# Stepwise mutations in an antibody against 3-aminobutyryl-CoA ammonia lyase

The target is 3-aminobutyryl-CoA ammonia lyase from Clostridium, possibly a single domain of it: MAFVKPEKNYETMIRVRLSSGDAHYAGELVNGSHAIELMGDAATELMIMHDGNEGQCIGYDTIQFTAPMYAGDFLEVAARIIGIEGNKRKVQCRAFKIATNARIKEQDSAVDVLETPVMTSEAIATYVVPEK

The starting antibody has a heavy chain (HC) and a light chain (LC), each numbered sequentially from its own first residue: VH: DVQLQESGPSLVKPSQTLSLTCSVTGDSVSSDYWSWIRKFPGNRLEYMGYVFGRGYTFYNPSLKSRISITRDTSKNQYYLDLNSVTTEDTATYYCANEDLDYWGQGTLVTVSA VL: DIVLTQSPATLSVTPGNSVSLSCRASQSINDLLHWYQQKSHESPRLLIKYATTRESGIPSRFRGRGRGTRFRLSINSVETEDFGMYFCQQFKVSLTTFGGGTKLEIK

Modelled complex:
Amino acid sequence: MAFVKPEKNYETMIRVRLSSGDAHYAGELVNGSHAIELMGDAATELMIMHDGNEGQCIGYDTIQFTAPMYAGDFLEVAARIIGIEGNKRKVQCRAFKIATNARIKEQDSAVDVLETPVMTSEAIATYVVPEK
Amino acid sequence: DVQLQESGPSLVKPSQTLSLTCSVTGDSVSSDYWSWIRKFPGNRLEYMGYVFGRGYTFYNPSLKSRISITRDTSKNQYYLDLNSVTTEDTATYYCANEDLDYWGQGTLVTVSA
Amino acid sequence: DIVLTQSPATLSVTPGNSVSLSCRASQSINDLLHWYQQKSHESPRLLIKYATTRESGIPSRFRGRGRGTRFRLSINSVETEDFGMYFCQQFKVSLTTFGGGTKLEIK
Repeated sequence: MAFVKPEKNYETMIRVRLSSGDAHYAGELVNGSHAIELMGDAATELMIMHDGNEGQCIGYDTIQFTAPMYAGDFLEVAARIIGIEGNKRKVQCRAFKIATNARIKEQDSAVDVLETPVMTSEAIATYVVPEK
Repeated sequence: DVQLQESGPSLVKPSQTLSLTCSVTGDSVSSDYWSWIRKFPGNRLEYMGYVFGRGYTFYNPSLKSRISITRDTSKNQYYLDLNSVTTEDTATYYCANEDLDYWGQGTLVTVSA
Repeated sequence: DIVLTQSPATLSVTPGNSVSLSCRASQSINDLLHWYQQKSHESPRLLIKYATTRESGIPSRFRGRGRGTRFRLSINSVETEDFGMYFCQQFKVSLTTFGGGTKLEIK
């Protein structure tokens, strides 16, 4: 089995805001599985741009959660193809927190724009597309 | 083809900031991950971190309080700043893309009084 | 951190003979491992991608094997240009790590 790098860099980025409905744990914490859902969205866009087909995720080689996410956070989720073998694609995904609630008493709408975005999660997934 | 070239001083005094530049041709620094790696005397390789996209970074936790990786898209360059250096920071410094299939030729930086 | 342990540290070989270099990971990294060669005064050169795939231009005498925690690089019929340092590298996570290297030298 031999994955090779694509001739062109294929990458995409989506931006989302986490809602209160996404927070299922104490302290408005958002489950890491929601980052995986968003990574699936970015990877699917990437498959469409590369192959004209959504493809199917057949598994993850690795998933890491590196920082917490909270309701109200803005994330940017990046995906790129790092390897191609026949109809298989390895897709690398990373999620970055770029803004978060400032937690200022009596200023509920105050938001900190992070000077340095914080990676909250990363993964490598395998997608397949129809053979051609 | 992607080519990378390191430049900067070869000698830095202890407690100063080590500053290096990587000039990139054949690709844009705004569209990929761009890394710094160093090789110590004794042949140990250490990944230092990367810069990506709009300036998103990842840093080796062992360096996090001292390291900064930035970029200038108008010059197609990215940079390493390593603060408060000691003699333990003497190494050959390489720039590379994230997949580590394109490397610069390396520049030896000696930290000495 | 994911630790990569290479062995042996030094491997002496007569040209024409075959060798095998070992890289062991502290946890499973699937096939997310690369092999590099570095000769004196040169930058690292990518040899093998994804544990088993030769990079373009790499001679067929280089062969990578392994998955999970145990990996090997074989060089059949070593040539004089093959002497130098060999490193394994994992990229399972953003904190990429390298093995300590194996020096391949003339016997």

Structures and binding outcomes alike are computed here; nothing was measured.

Step 1. The mutations are HC S31->G/Y56->M, both made in the starting design, which is the first running best. S31, in CDR-H1, only grazes target E11. Y56, in CDR-H2, lies against target M13, E76, F96, I98 and P117 and hydrogen-bonds to E76. What the pair does, basically, is leave predicted binding about as it was, so the starting design stays in place. G31 still grazes E11, while M56 keeps E76, F96 and P117 but loses M13, I98 and the hydrogen bond. HC D32 also loses its salt bridge with target R80, and HC Y50 gains a hydrogen bond to target R94. These gains and losses may roughly cancel.

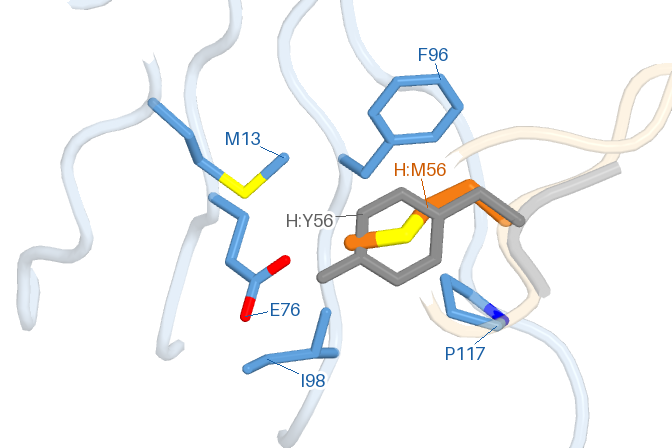
Close-up of HC Y56->M, with the old side chain in gray, the new one in orange and target residues M13, E76, F96, I98 and P117 in blue. Only one of the repeated predictions is pictured each time, with dashes for its possible hydrogen bonds; the discussion ignores those that don't recur across predictions.

Step 2. The mutation is LC K92->L, in CDR-L3. In the starting design, K92 rests against target T62. What K92->L does to predicted binding is strengthen it, and leucine is carried forward in a new running best. L92 now covers both D61 and T62 of the target. Nearby, LC L32 moves its contacts from target I124 to D61 and K90, and HC Y50 hydrogen-bonds to R94. A likely reason is that leucine can be buried here without the cost of stripping water from a charged lysine.

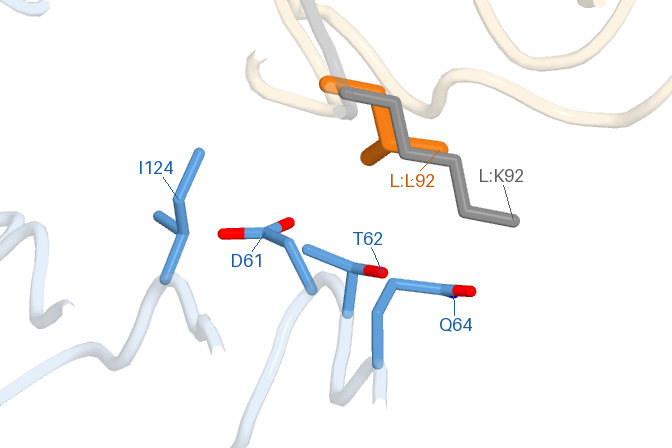
Close-up of LC K92->L, with target residues D61, T62, Q64 and I124.

Step 3. The mutation is HC Y56->G, at the CDR-H2 position already varied in step 1. Y56 again touches target M13, E76, F96, I98 and P117, with a hydrogen bond to E76. Introducing Y56->G into the binder raises its predicted affinity for the target, and glycine joins L92 in the running best. G56 itself makes only slight contact with F96 and P117. Its neighbors take up some of the surface: HC Y33 and Y50 now meet F96, and HC R54 meets M13, although HC F52 lets go of M13. Removing the bulky side chain probably gives these neighbors room.

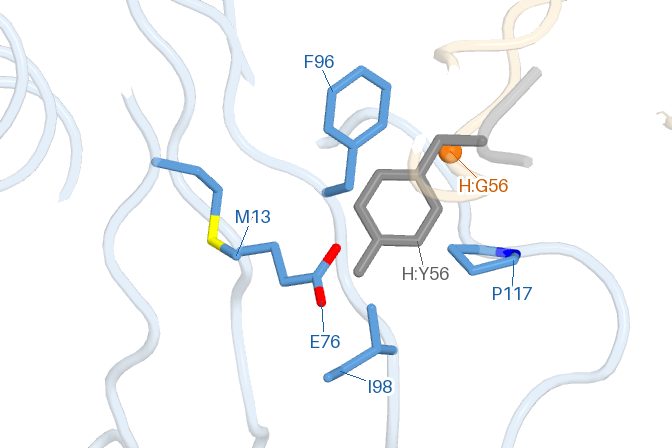
Close-up of HC Y56->G, with target residues M13, E76, F96, I98 and P117.

Step 4. The mutations are HC F58->T/LC L92->H. F58, in CDR-H2, sits against target M119, and L92 covers target D61 and T62. The pair likely makes the binder, relative to the running best, a looser binder, and neither mutation is kept. T58 scarcely reaches M119. H92 stays against T62 and hydrogen-bonds to the backbone of D61, but no longer packs against D61. HC Y50 also loses F96, and HC T57 loses a backbone-to-backbone hydrogen bond with target P117. Both mutations trade an apolar side chain for a more polar one, which may be the cost, but the step cannot divide it between them.

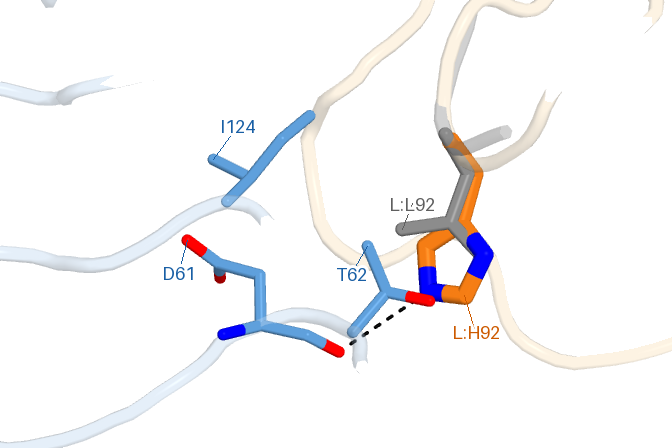
Close-up of LC L92->H, with target residues D61, T62 and I124.

Step 5. The mutation is HC F52->T, in CDR-H2. F52 lies against target A78 and F96. Against the running best, F52->T is predicted to leave the binder about equally good, and the running best keeps its phenylalanine. T52 holds on to F96 but gives up A78. Around it, HC Y33 exchanges its packing on F96 for a hydrogen bond to target E11. The backbone of HC S31 gains a hydrogen bond to target N9, while that of HC D32 loses one to E11. New polar contacts may make up for the smaller apolar surface.

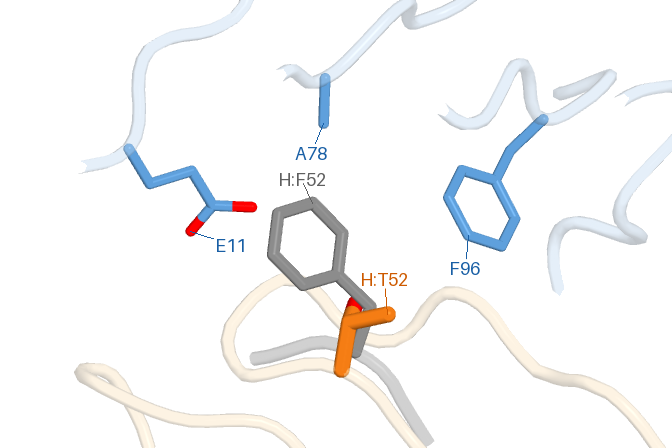
Close-up of HC F52->T, with target residues E11, A78 and F96.

Step 6. The mutation is LC D31->Y, in CDR-L1. D31 sits at the edge of the interface, lightly touching target F3 and K90. Grafting D31->Y onto the running best loosens its predicted grip on the target, so the aspartate stays. Y31 finds no lasting contact with the target, and LC L32 and Y50 both lose their packing on K90. The change removes a negative charge beside a lysine, which plausibly explains the loss.

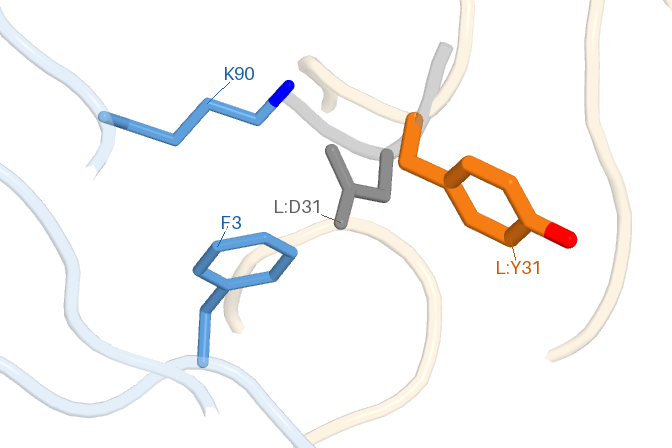
Close-up of LC D31->Y, with target residues F3 and K90.

Step 7. The mutation is HC T57->W, in CDR-H2. T57 packs against target T116, its side chain hydrogen-bonds to the backbone of P117, and its own backbone pairs with those of P117 and M119. What T57->W does, basically, is reduce predicted binding, and threonine remains in the running best. W57 covers E115, T116 and P117, but the hydrogen bonds are gone. HC D32 also loses its salt bridge with R80, and HC Y33 and F52 both lose F96. The large indole ring probably does not fit without disturbing its surroundings.

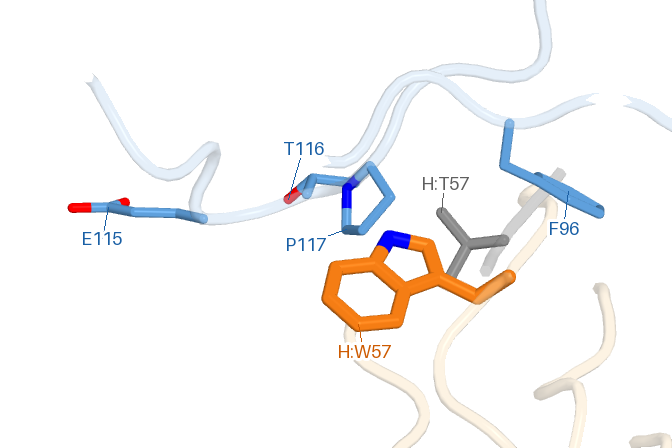
Close-up of HC T57->W, with target residues F96, E115, T116 and P117.

Step 8. The mutations are HC D99->E/LC S94->E. D99, in CDR-H3, forms salt bridges with target K5 and R80. S94, in CDR-L3, packs on target M119 and hydrogen-bonds to R94 and E122, with a further backbone hydrogen bond to E122. What the pair does to predicted binding is weaken it severely, and both original residues stay. Neither glutamate is placed reliably in the model, so there are no new contacts to interpret. Putting a negative charge at position 94, close to target E122, is one plausible problem, but the effects of the two mutations are not separated.

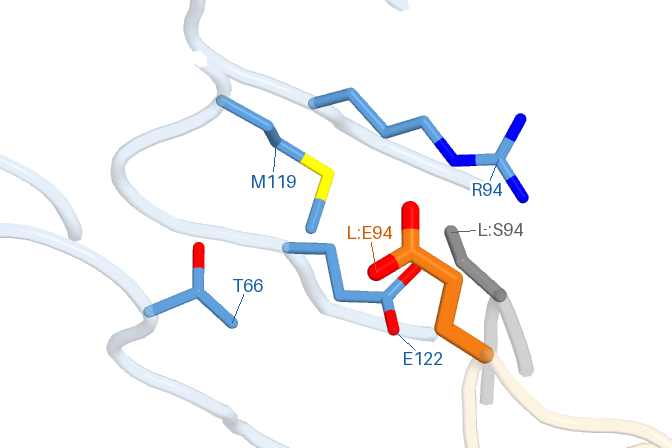
Close-up of LC S94->E, with target residues T66, R94, M119 and E122.

Step 9. The mutation is LC L92->N, at the CDR-L3 position where leucine covers target D61 and T62. Introducing L92->N into the binder lowers its predicted affinity for the target, and leucine is retained. N92 still meets T62 but not D61, and LC L32 loses D61 as well. Asparagine is smaller and more polar than leucine, so it likely buries less apolar surface here. This agrees with the step 4 result, where histidine at 92 came with a second mutation.

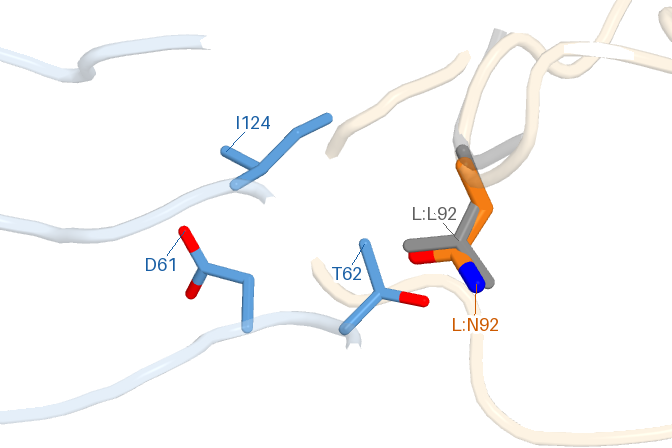
Close-up of LC L92->N, with target residues D61, T62 and I124.

Step 10. The mutations are HC G55->D/LC V93->T. G55, in CDR-H2, just brushes target P117, while V93, in CDR-L3, packs on target Q64. The pair likely makes the binder, relative to the running best, a looser binder, and neither is carried forward. D55 and T93 keep almost the same direct contacts as the residues they replace. The changes lie elsewhere: HC D32 loses its salt bridge with R80, HC Y33 loses F96, and HC R54 moves from M13 to E76. The contacts do not show which mutation is responsible.

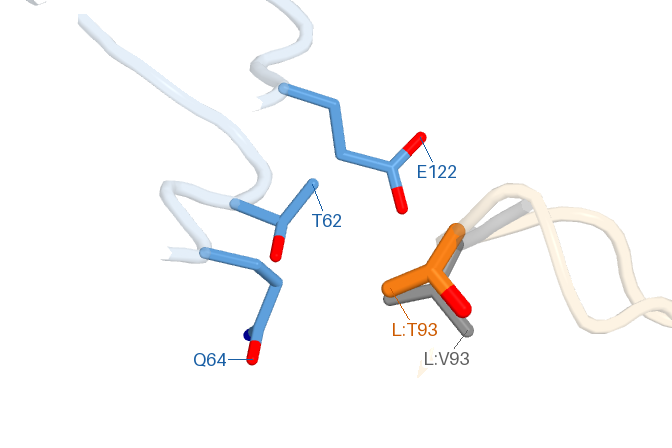
Close-up of LC V93->T, with target residues T62, Q64 and E122.

Step 11. The mutation is LC L32->V, in CDR-L1. L32 packs on target D61 and K90. Against the running best, L32->V is predicted to leave the binder a poorer binder, and leucine stays. V32 makes only marginal contact with D61 and I124 and no longer reaches K90. The shorter side chain probably leaves this part of the surface less well covered.

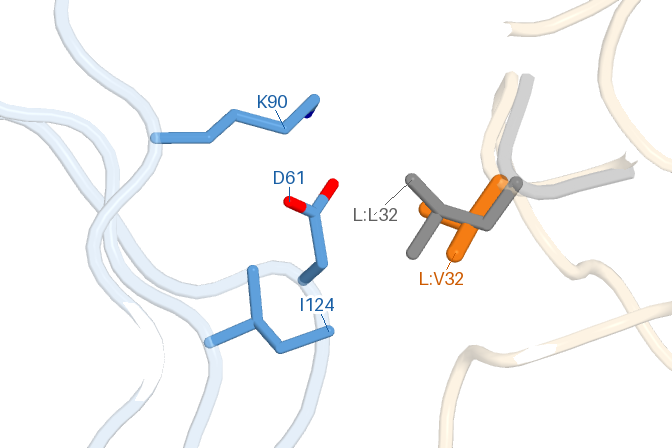
Close-up of LC L32->V, with target residues D61, K90 and I124.

Step 12. The mutation is HC Y50->I, in CDR-H2. Y50 packs on target R94 and F96 and hydrogen-bonds to R94. Grafting Y50->I onto the running best loosens its predicted grip on the target, so the tyrosine is kept. I50 has no lasting target contact. HC Y33 turns to E11, with both packing and a hydrogen bond, but HC D32 loses its salt bridge with R80. Isoleucine lacks both the aromatic ring and the hydroxyl of tyrosine, and the new contacts apparently do not compensate.

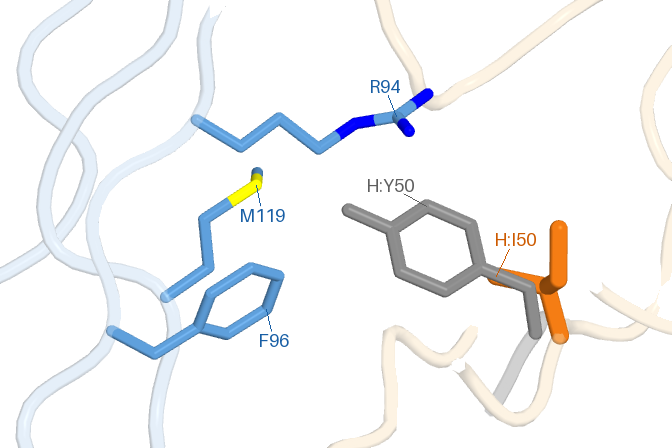
Close-up of HC Y50->I, with target residues R94, F96 and M119.

Step 13. The mutations are HC D99->W/LC S94->V. As in step 8, D99 bridges to target K5 and R80, and S94 hydrogen-bonds to R94 and E122 while packing on M119. What the pair does, basically, is reduce predicted binding by a large margin, and the running best is unchanged. W99 leaves K5 and R80 and packs on I82 instead. V94 retains M119 and the backbone hydrogen bond to E122, but its side chain cannot hydrogen-bond. HC Y50 also loses its hydrogen bond to R94. Lost polar contacts at both positions may contribute, in unknown proportion.

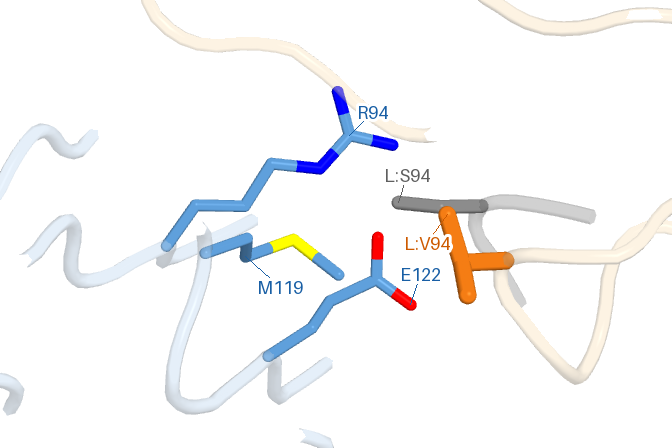
Close-up of LC S94->V, with target residues R94, M119 and E122.

Step 14. The mutation is HC D99->Q, now without any change at LC 94. D99 forms salt bridges with target K5 and R80. What D99->Q does to predicted binding is leave it much as it is, so the aspartate remains by default. Q99 still packs on both K5 and R80, although the salt bridges are gone. Retained contact may offset the lost charge, which suggests that charge at this position is not indispensable.

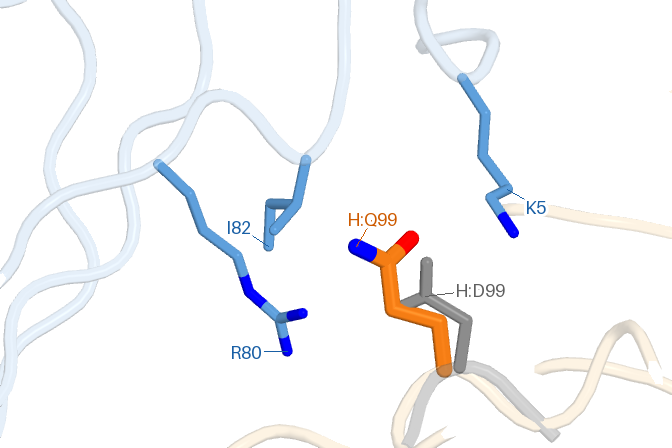
Close-up of HC D99->Q, with target residues K5, R80 and I82.

Step 15. The mutation is HC Y50->Q, a second replacement for the tyrosine that packs on target R94 and F96 and hydrogen-bonds to R94. Introducing Y50->Q into the binder lowers its predicted affinity for the target, and the running best stands. Q50 preserves the hydrogen bond to R94 but loses the packing on both residues. With step 12, this suggests that the hydrogen bond alone is not enough and that the aromatic surface matters.

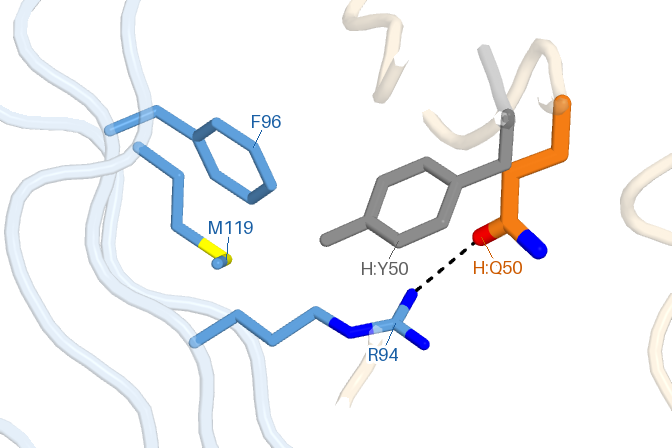
Close-up of HC Y50->Q, with target residues R94, F96 and M119.

Step 16. The mutation is HC D32->K, in CDR-H1. D32 packs on target N9, forms a salt bridge with R80 and hydrogen-bonds through its backbone to E11, whose like charge lies close by. The mutation likely makes the binder, relative to the running best, neither tighter nor looser, and the aspartate stays. K32 keeps only the contact with N9, and HC E98 loses its salt bridge with R94. Relief from the repulsion by E11 may balance the lost salt bridges.

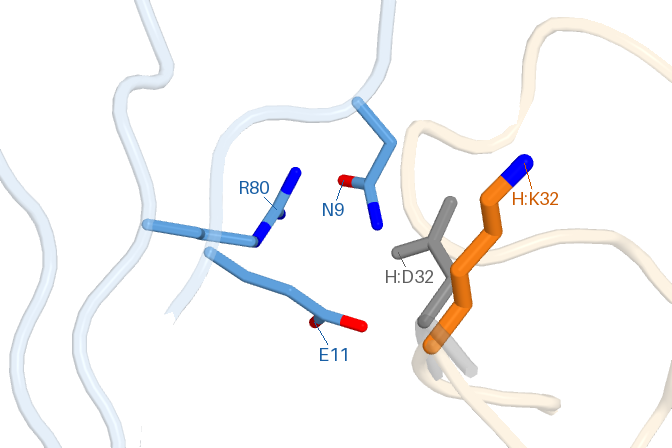
Close-up of HC D32->K, with target residues N9, E11 and R80.

Step 17. The mutations are LC K49->V/V93->T. K49, a framework residue, has no lasting target contact, and V93 packs on target Q64. Against the running best, the pair is predicted to leave the binder a better binder, and both mutations are adopted. V49 now packs on target K5, and T93 stays on Q64. LC E55 gains a salt bridge with K5 and LC Y50 gains contact with V4, while HC D99 gives up K5. Removing a positive charge near K5 may help, but the benefit cannot be assigned to either mutation alone.

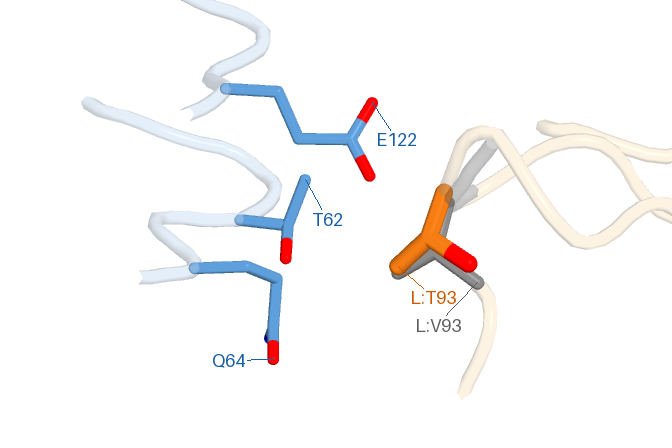
Close-up of LC V93->T, with target residues T62, Q64 and E122.

The step 17 design is the overall best, predicted to bind far better than the starting design. It carries HC Y56->G and LC K49->V/K92->L/V93->T: VH: DVQLQESGPSLVKPSQTLSLTCSVTGDSVSSDYWSWIRKFPGNRLEYMGYVFGRGGTFYNPSLKSRISITRDTSKNQYYLDLNSVTTEDTATYYCANEDLDYWGQGTLVTVSA VL: DIVLTQSPATLSVTPGNSVSLSCRASQSINDLLHWYQQKSHESPRLLIVYATTRESGIPSRFRGRGRGTRFRLSINSVETEDFGMYFCQQFLTSLTTFGGGTKLEIK

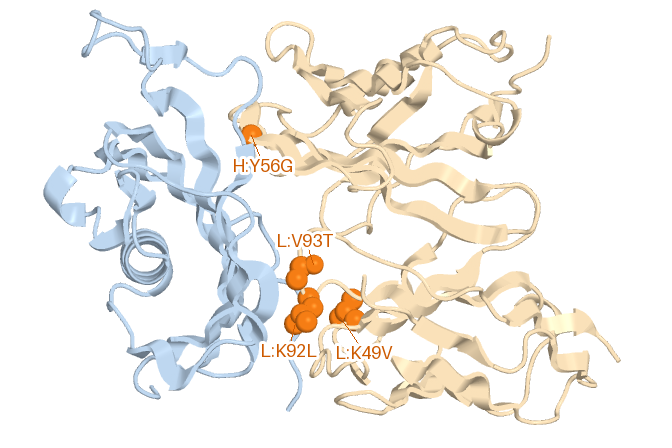
The whole final complex, with the target in pale blue, the binder in pale orange and the side chains that differ from the start as orange spheres.

What this target wants from a binder, as far as these predictions go, is apolar and aromatic packing set among well-placed polar contacts. At HC 50 they favor tyrosine, whose ring covers R94 and F96; neither an aliphatic nor a purely polar replacement suffices. At LC 32 and LC 92 they favor leucine against the surface around D61, T62 and K90. Valine falls short at 32, and lysine and asparagine do at 92; histidine at 92 also fared worse, but alongside another mutation.

Small residues suit two places in CDR-H2: glycine at HC 56, where neighbors fill in, and threonine at HC 57, where tryptophan costs hydrogen bonds to the target's P117 and M119 region. LC D31 is favored beside K90. Salt bridges from HC E98 to R94 and from HC D101 to K5 persist in the final model, but neither residue was itself varied.

LC S94 appears to need a small polar side chain near R94 and E122. Glutamate and valine there both accompanied large predicted losses, though always with a change at HC 99. HC 99 itself tolerates glutamine, and HC 52 and HC 32 tolerate threonine and lysine, so these positions look more forgiving. Valine at LC 49 and threonine at LC 93 are favored as a pair. The predictions advise against bulk at HC 57, lost aromatic surface at HC 50 and polar replacements at LC 92, and urge caution with aspartate at HC 55, whose own effect was never isolated.